# Mutating a minibinder against a Virgibacillus UPF0158 family protein

The target is a UPF0158 family protein from Virgibacillus, possibly a single domain of it.

Target sequence: MSKIVKLSDLIDALDFHLDESLVFLNKETGEIVHVLKQYLCMVEDGEDDRNLLPWEKEVFKIAEDIVDHEENYVGINTRFEVNDYDIMEDFCLAVKNSQVQEQLLSAIRGKGAFRRFKDRIEFFDIEEEWYDYRYHRLKEIAINFCEKNELDYVNQ

Starting binder sequence: SPPNPFAMNLREAIEVLIEILEAGEEVAKYDTSGFSKSAQRIFQLIMGLNYSAEEKLEKLKKIKAKL

A model of the two together, with the target as the first chain:
Amino acid sequence: MSKIVKLSDLIDALDFHLDESLVFLNKETGEIVHVLKQYLCMVEDGEDDRNLLPWEKEVFKIAEDIVDHEENYVGINTRFEVNDYDIMEDFCLAVKNSQVQEQLLSAIRGKGAFRRFKDRIEFFDIEEEWYDYRYHRLKEIAINFCEKNELDYVNQ
Amino acid sequence: SPPNPFAMNLREAIEVLIEILEAGEEVAKYDTSGFSKSAQRIFQLIMGLNYSAEEKLEKLKKIKAKL
Repeated sequence: MSKIVKLSDLIDALDFHLDESLVFLNKETGEIVHVLKQYLCMVEDGEDDRNLLPWEKEVFKIAEDIVDHEENYVGINTRFEVNDYDIMEDFCLAVKNSQVQEQLLSAIRGKGAFRRFKDRIEFFDIEEEWYDYRYHRLKEIAINFCEKNELDYVNQ
Repeated sequence: SPPNPFAMNLREAIEVLIEILEAGEEVAKYDTSGFSKSAQRIFQLIMGLNYSAEEKLEKLKKIKAKL
């Protein structure tokens, strides 16, 4: 019935990375689902939810559905889909002020690039421009993901 | 239409989680009903981690630094 992906939910999933969790899209509902690997492992090992707190049992049911109905879900490899360094470098290259651009490009060389980049965009007062740019790049990734998987989406 | 100005609730949710954990409060009892669906899911994920409050803080601070 409702097979429409809300882009805002997918963008948020792409913007948040937690190694302990996996992200799936439910093709039957269009919903983005986050689940801890520990619950998926429990289900696959045949464990039940009797020792879980009441709120944990709700997320355990989600893990059960993923394992029992794998065909209904598409995994989203958020670390593969989002190259944070490339996005940051592209932003730097798009800055029109040549002195600002040179300092930003210099800041992103070598270890600690993201921290120095954040310091420089704060110093130059272009943080809002950066967050808008990143949002649009994540939106492009989300749209491409939906189109590759033949999923309908809305810009909500 | 542009994203909701509060759509960056991810940053706000992470900051609130850090504050809750630094105060020694229980994350599971915090009322997130006013936050976006994504922020509520992030609270759920952090609550479910089998980590100490200190370990959760370290992880959240790393995530915040990236954002």

Every structure and effect described here comes from computational prediction, with no measurement of binding.

## L49Y and I63V

The variant carrying L49Y and I63V ranks far worse than the starting design. Originally, the binder's loop residue L49 lies against target L18 and E20, and I63 in helix 3 meets target F16. The variant has no reliable docked arrangement, so neither mutation can be singled out.

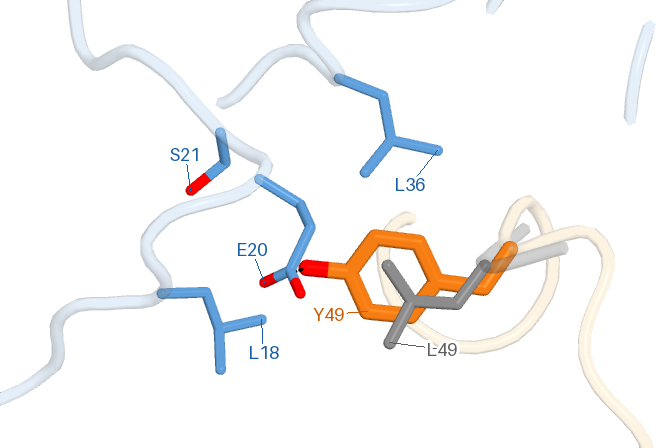
L49Y beside target L18, E20, S21 and L36; in close-ups the old side chain is gray, the new one orange and target residues blue. Dashes in these pictures mark polar contacts in a single prediction; the text goes by what most predictions agree on, which may be fewer bonds.

## I42S, L45I and L67I

Together, I42S, L45I and L67I are expected to reduce affinity. In binder helix 2, I45 keeps target H34, V35 and L36 but loses L18 and S21, while S42 offers target F16 a smaller, polar partner. Terminal I67 stays on target D15 and adds a backbone hydrogen bond to K118. Thinner hydrophobic packing may explain the decline.

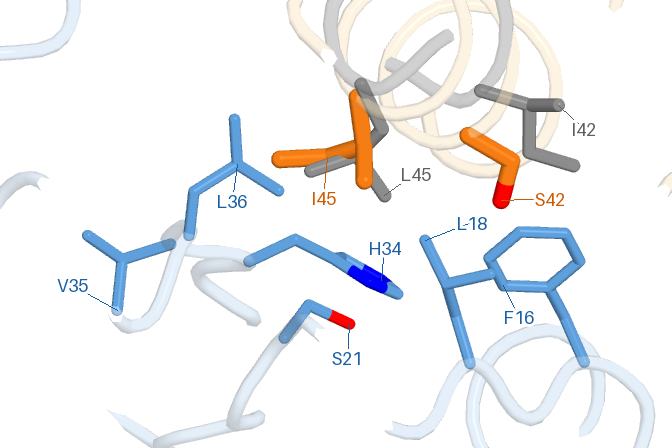
L45I and I42S with target F16, L18, S21, H34, V35 and L36.

## P5K, A28Q and Q44F

With P5K, A28Q and Q44F, the design ranks better and becomes the current lead. The binder's Q28 rests on target W55, which the shorter alanine only grazed. F44 merely brushes W55, and position 5 stays off the interface. The binder also moves, forming hydrogen bonds from R41 to target H34 and from the N50 backbone to target Q38. No single mutation can be credited.

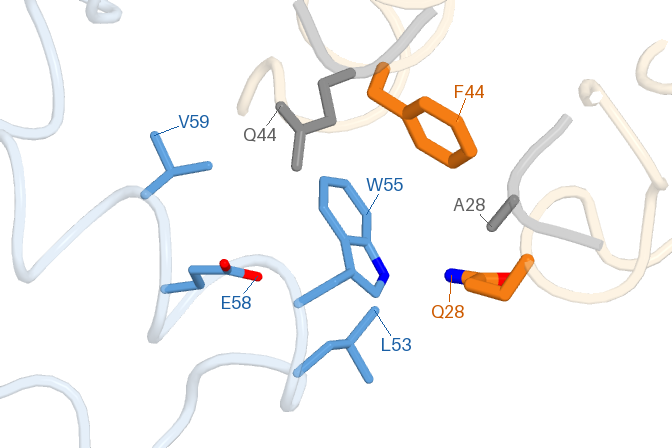
Q44F and A28Q near target L53, W55, E58 and V59.

## P2I and Y51F

The predicted effect of P2I and Y51F is negative. Near the binder's N-terminus, I2 gives up the proline's contact with target Y135. F51 still touches target E20 but lacks the hydroxyl that hydrogen-bonded to it. The binder shifts and loses its links to target H34 through R41 and to Q38 through N50, which may also contribute.

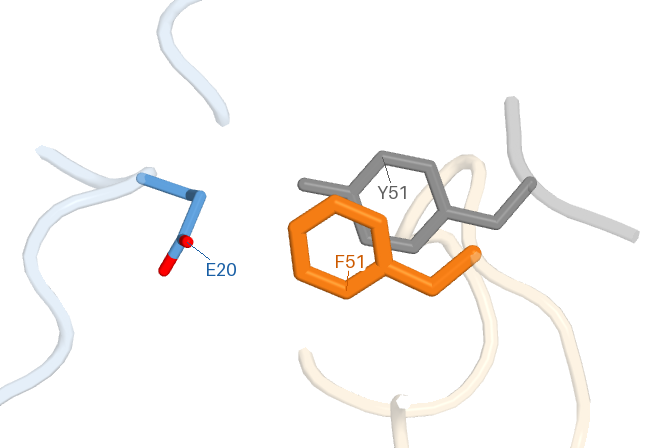
Y51F next to target E20.

## N4H, K5R, R41L and K59Y

Combining N4H, K5R, R41L and K59Y ranks far worse. Binder L41 still sits on target H34 but cannot hydrogen-bond to it. Y59 replaces a salt bridge to target E20 with a neutral hydrogen bond, and neither H4 nor R5 holds the target. Removing positive charges from beside an acidic surface is a possible cost.

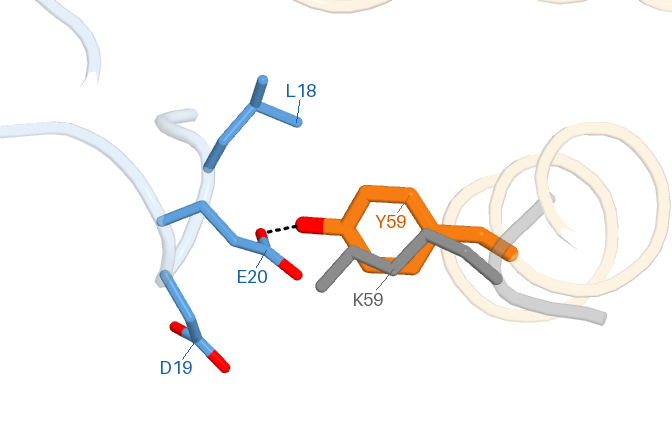
K59Y with target L18, D19 and E20.

## P2F, L49H, Y51V and I63F

P2F, L49H, Y51V and I63F are expected to reduce affinity. Binder F2 leaves target Y135, and the short V51 loses target E20 altogether. H49 retains target E20 and L36, while the larger F63 reaches target D15 as well as F16. In the altered pose, these contacts apparently do not offset the losses.

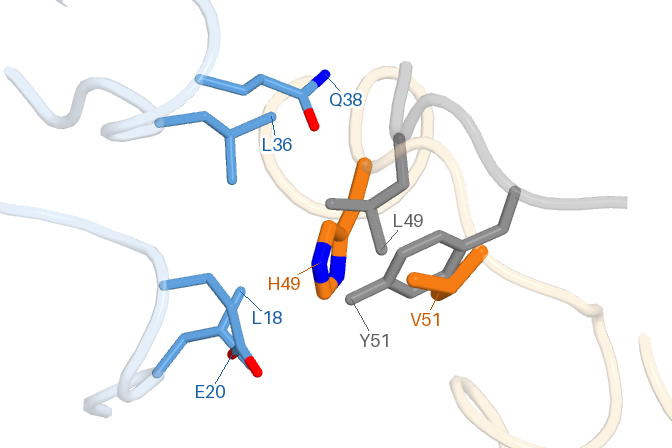
L49H and Y51V near target L18, E20, L36 and Q38.

## I42V, Y51F and L67R

I42V, Y51F and L67R leave the ranking about level, and the current lead stays. Binder V42 still meets target F16, and F51 again drops the hydrogen bond to target E20. Whereas L67 only skims target K118, R67 hydrogen-bonds to it through the backbone and forms a salt bridge with target D15, but also approaches the like-charged target R134. Gains and losses may cancel.

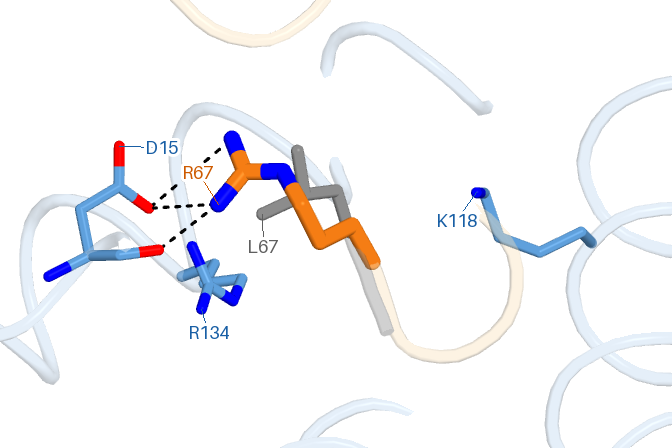
L67R with target D15, K118 and R134, the old binder overlaid on the new pose.

## S38Y, I42F, G48Y and Y51N

The set S38Y, I42F, G48Y and Y51N ranks far worse, and no dependable complex emerges. In the current lead, these binder positions touch target D12, F16, Q38 and E20, respectively. The added aromatic rings could crowd helix 2 away from the target, although there is no pose to confirm this.

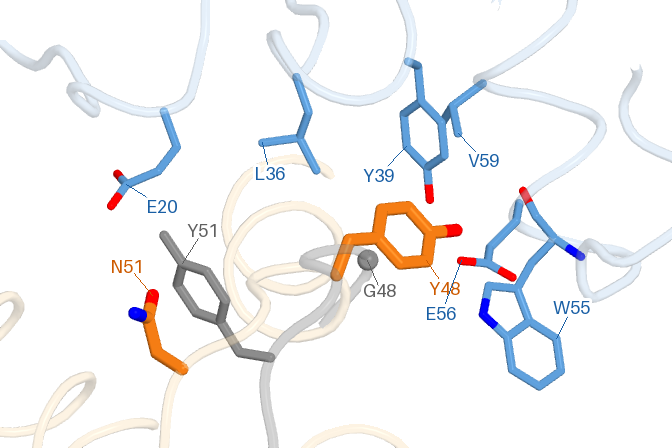
G48Y and Y51N with target E20, L36, Y39, W55, E56 and V59.

## A39L, L49M and K59L

For A39L, L49M and K59L, the predicted effect is negative. The binder's flexible M49 adds target L18 to its contacts with E20 and L36. L59 keeps target L18 but loses the lysine's salt bridge to E20. L39 makes no lasting contact, though neighboring binder S38 slips off target D12. The responsible mutation is unclear.

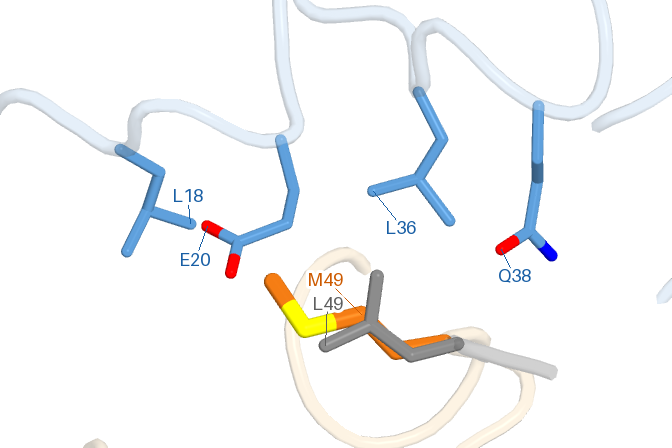
L49M among target L18, E20, L36 and Q38.

## K5A and N50E

The K5A and N50E variant ranks worse. Binder position 5 remains away from the target, while E50 leans on target Q38 without the earlier backbone hydrogen bond. The pose moves too. An extra negative charge may be a poor match for this acidic target.

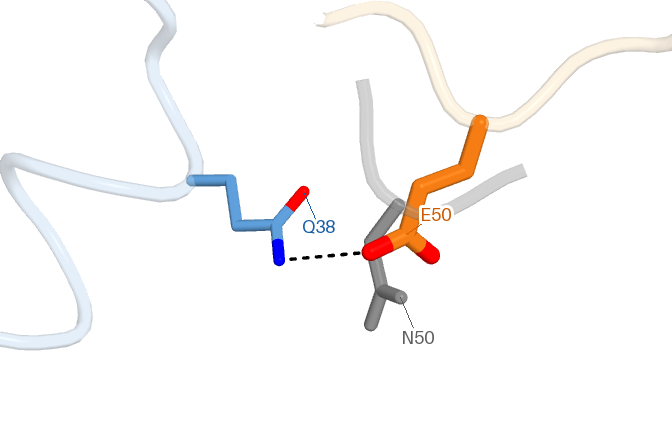
N50E beside target Q38.

## F6W, M47K and K59W

F6W, M47K and K59W are expected to reduce affinity sharply, with no trustworthy binding mode. In the current lead, binder F6 contacts target D12, M47 grazes target W55, and K59 pairs with target E20. The tryptophans may be too bulky, but their effects cannot be separated from that of the new lysine.

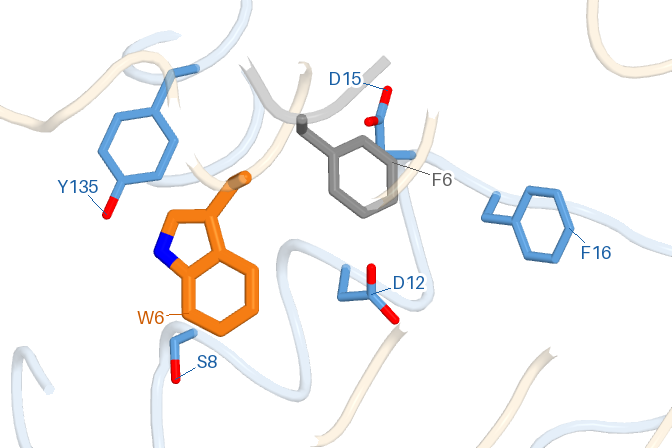
F6W near target S8, D12, D15, F16 and Y135.

## F6V, L10P, L45K and Y51N

With F6V, L10P, L45K and Y51N, the design ranks worse. Binder V6 and P10 let go of target D12 and F16, respectively, and proline may distort helix 1. K45 hydrogen-bonds to target S21 and H34 but abandons L36, while N51 hardly reaches target E20. The new polar bonds seem insufficient to replace the lost packing.

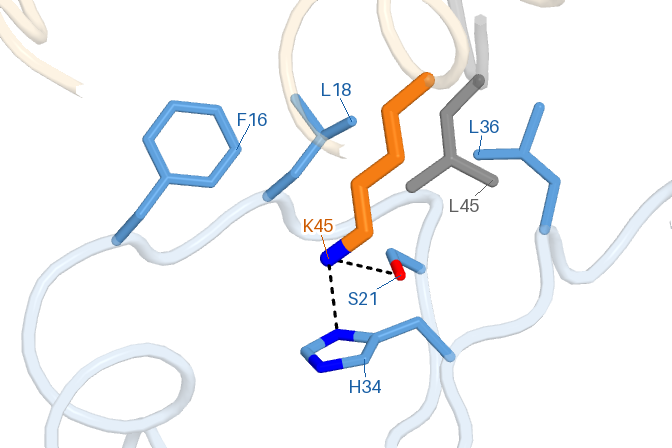
L45K with target F16, L18, S21, H34 and L36.

## Q28K, I42K, G48P and L67E

The predicted effect of Q28K, I42K, G48P and L67E is strongly negative. Binder P48 touches target L36, Y39 and W55 but loses glycine's backbone hydrogen bond to Q38. K42 brings a charge to hydrophobic target F16. K28 and E67 make backbone hydrogen bonds to target W55 and Y131, respectively. The charge and the rigid proline are plausible liabilities.

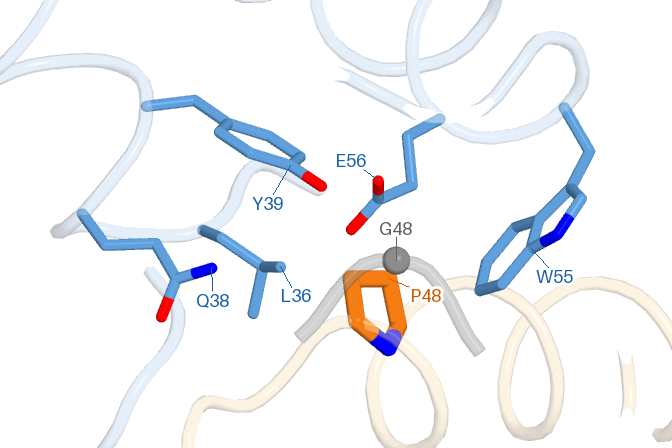
G48P among target L36, Q38, Y39, W55 and E56.

## I42L and L67D

I42L with L67D ranks worse. Binder L42 preserves the contact with target F16, and D67 gains a backbone hydrogen bond to target K118. Binder R11 now also approaches K118, a potentially repulsive pairing, but otherwise the contacts explain little.

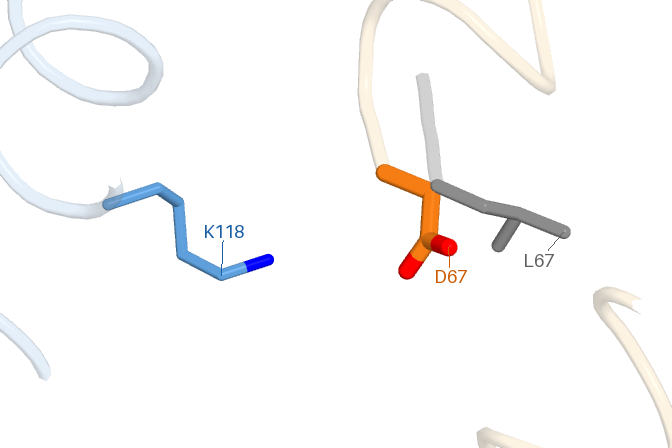
L67D next to target K118.

## I20V, L21A, T32V and L49M

I20V, L21A, T32V and L49M are expected to enhance affinity, and this variant becomes the current lead. Of these binder positions, only 49 steadily touches the target, with methionine again extending to target L18. Binder L67 also settles on target F16. Since L49M appeared in a poorer variant too, the accompanying mutations evidently matter.

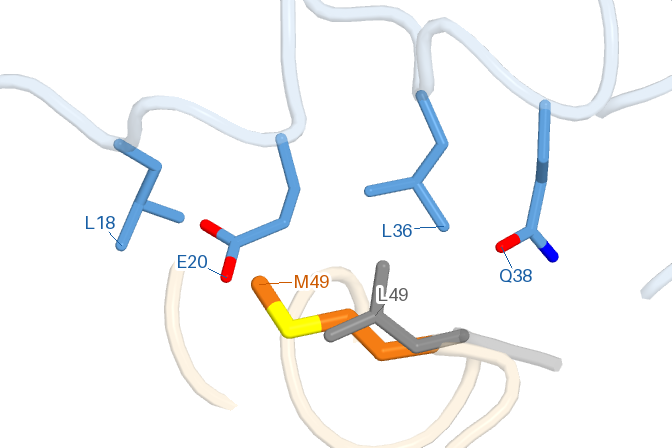
L49M with target L18, E20, L36 and Q38.

## K59L and K64E

The pair K59L and K64E ranks better and is carried forward. Binder L59 exchanges the salt bridge to target E20 for simple packing, and E64 stays clear of the target. As the binder repositions, F6 meets target D12 and F16, and R41 forms a salt bridge with target D9. K59L featured in an earlier decline, so the benefit may depend on context.

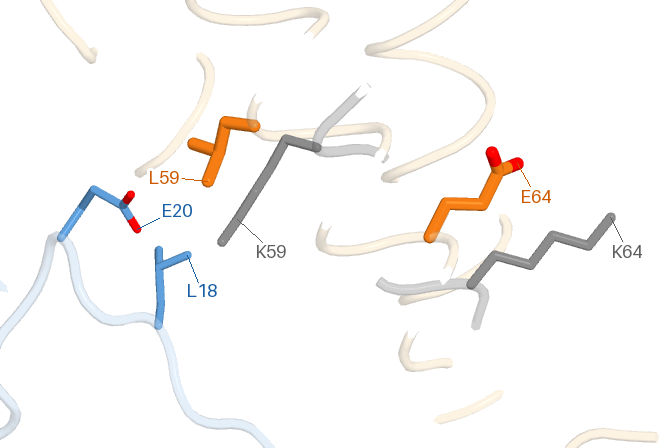
K59L and K64E, shown with target L18 and E20.

## R11K and Y30F

Although conservative, R11K and Y30F rank far worse. Neither binder position steadily contacts the target before or after. The pose nevertheless shifts, undoing F6's packing and R41's salt bridge to target D9, which suggests an indirect effect.

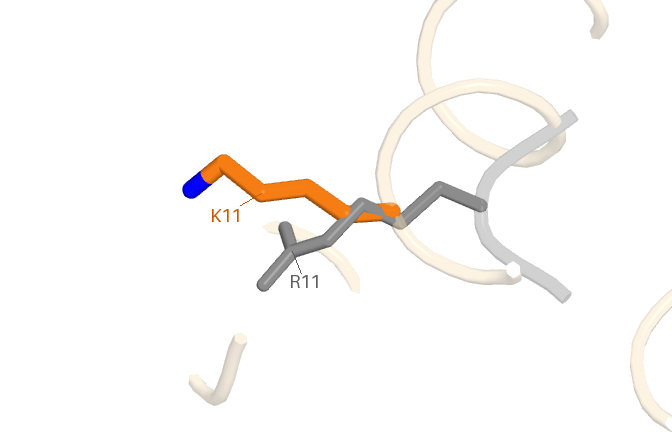
R11K, with no target residue near enough to be drawn.

## The final design

The best design overall carries P5K, I20V, L21A, A28Q, T32V, Q44F, L49M, K59L and K64E. It ranks far better than the start, with a confidently predicted interface.

Final binder sequence: SPPNKFAMNLREAIEVLIEVAEAGEEVQKYDVSGFSKSAQRIFFLIMGMNYSAEEKLELLKKIEAKL

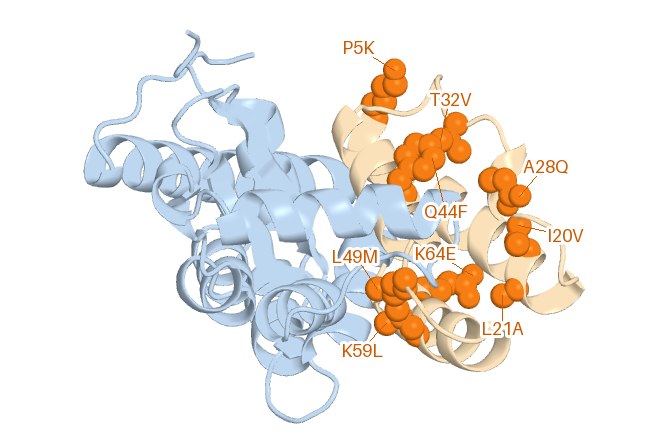
The final complex, with the target pale blue, the binder pale orange and side chains that differ from the start as orange spheres.

## What this target wants from a binder

The predictions favor a hydrophobic cluster around target F16, supplied by binder F6, L10, I42, I63 and L67. They also favor leucine at binder 45 against target H34, V35 and L36, with M47 on target W55, M49 on target E20 and L36, and L59 on E20.

Polar contacts complete the modelled interface. Binder S38 hydrogen-bonds to target D12, and R41 pairs with target D9 and E31. The backbone of binder G48 bonds to target Y39, and that of N50 to target Q38 and Y39. The salt bridge from binder 59 appears dispensable.

Because mutations came in groups, the cautions are tentative. The predictions disfavor aromatic rings at binder 49 and 59, replacing G48, polar residues at 42, lysine at 45 and acids at 50 or 67. They also favor keeping binder R11 and Y30, though neither steadily touches the target in the final design.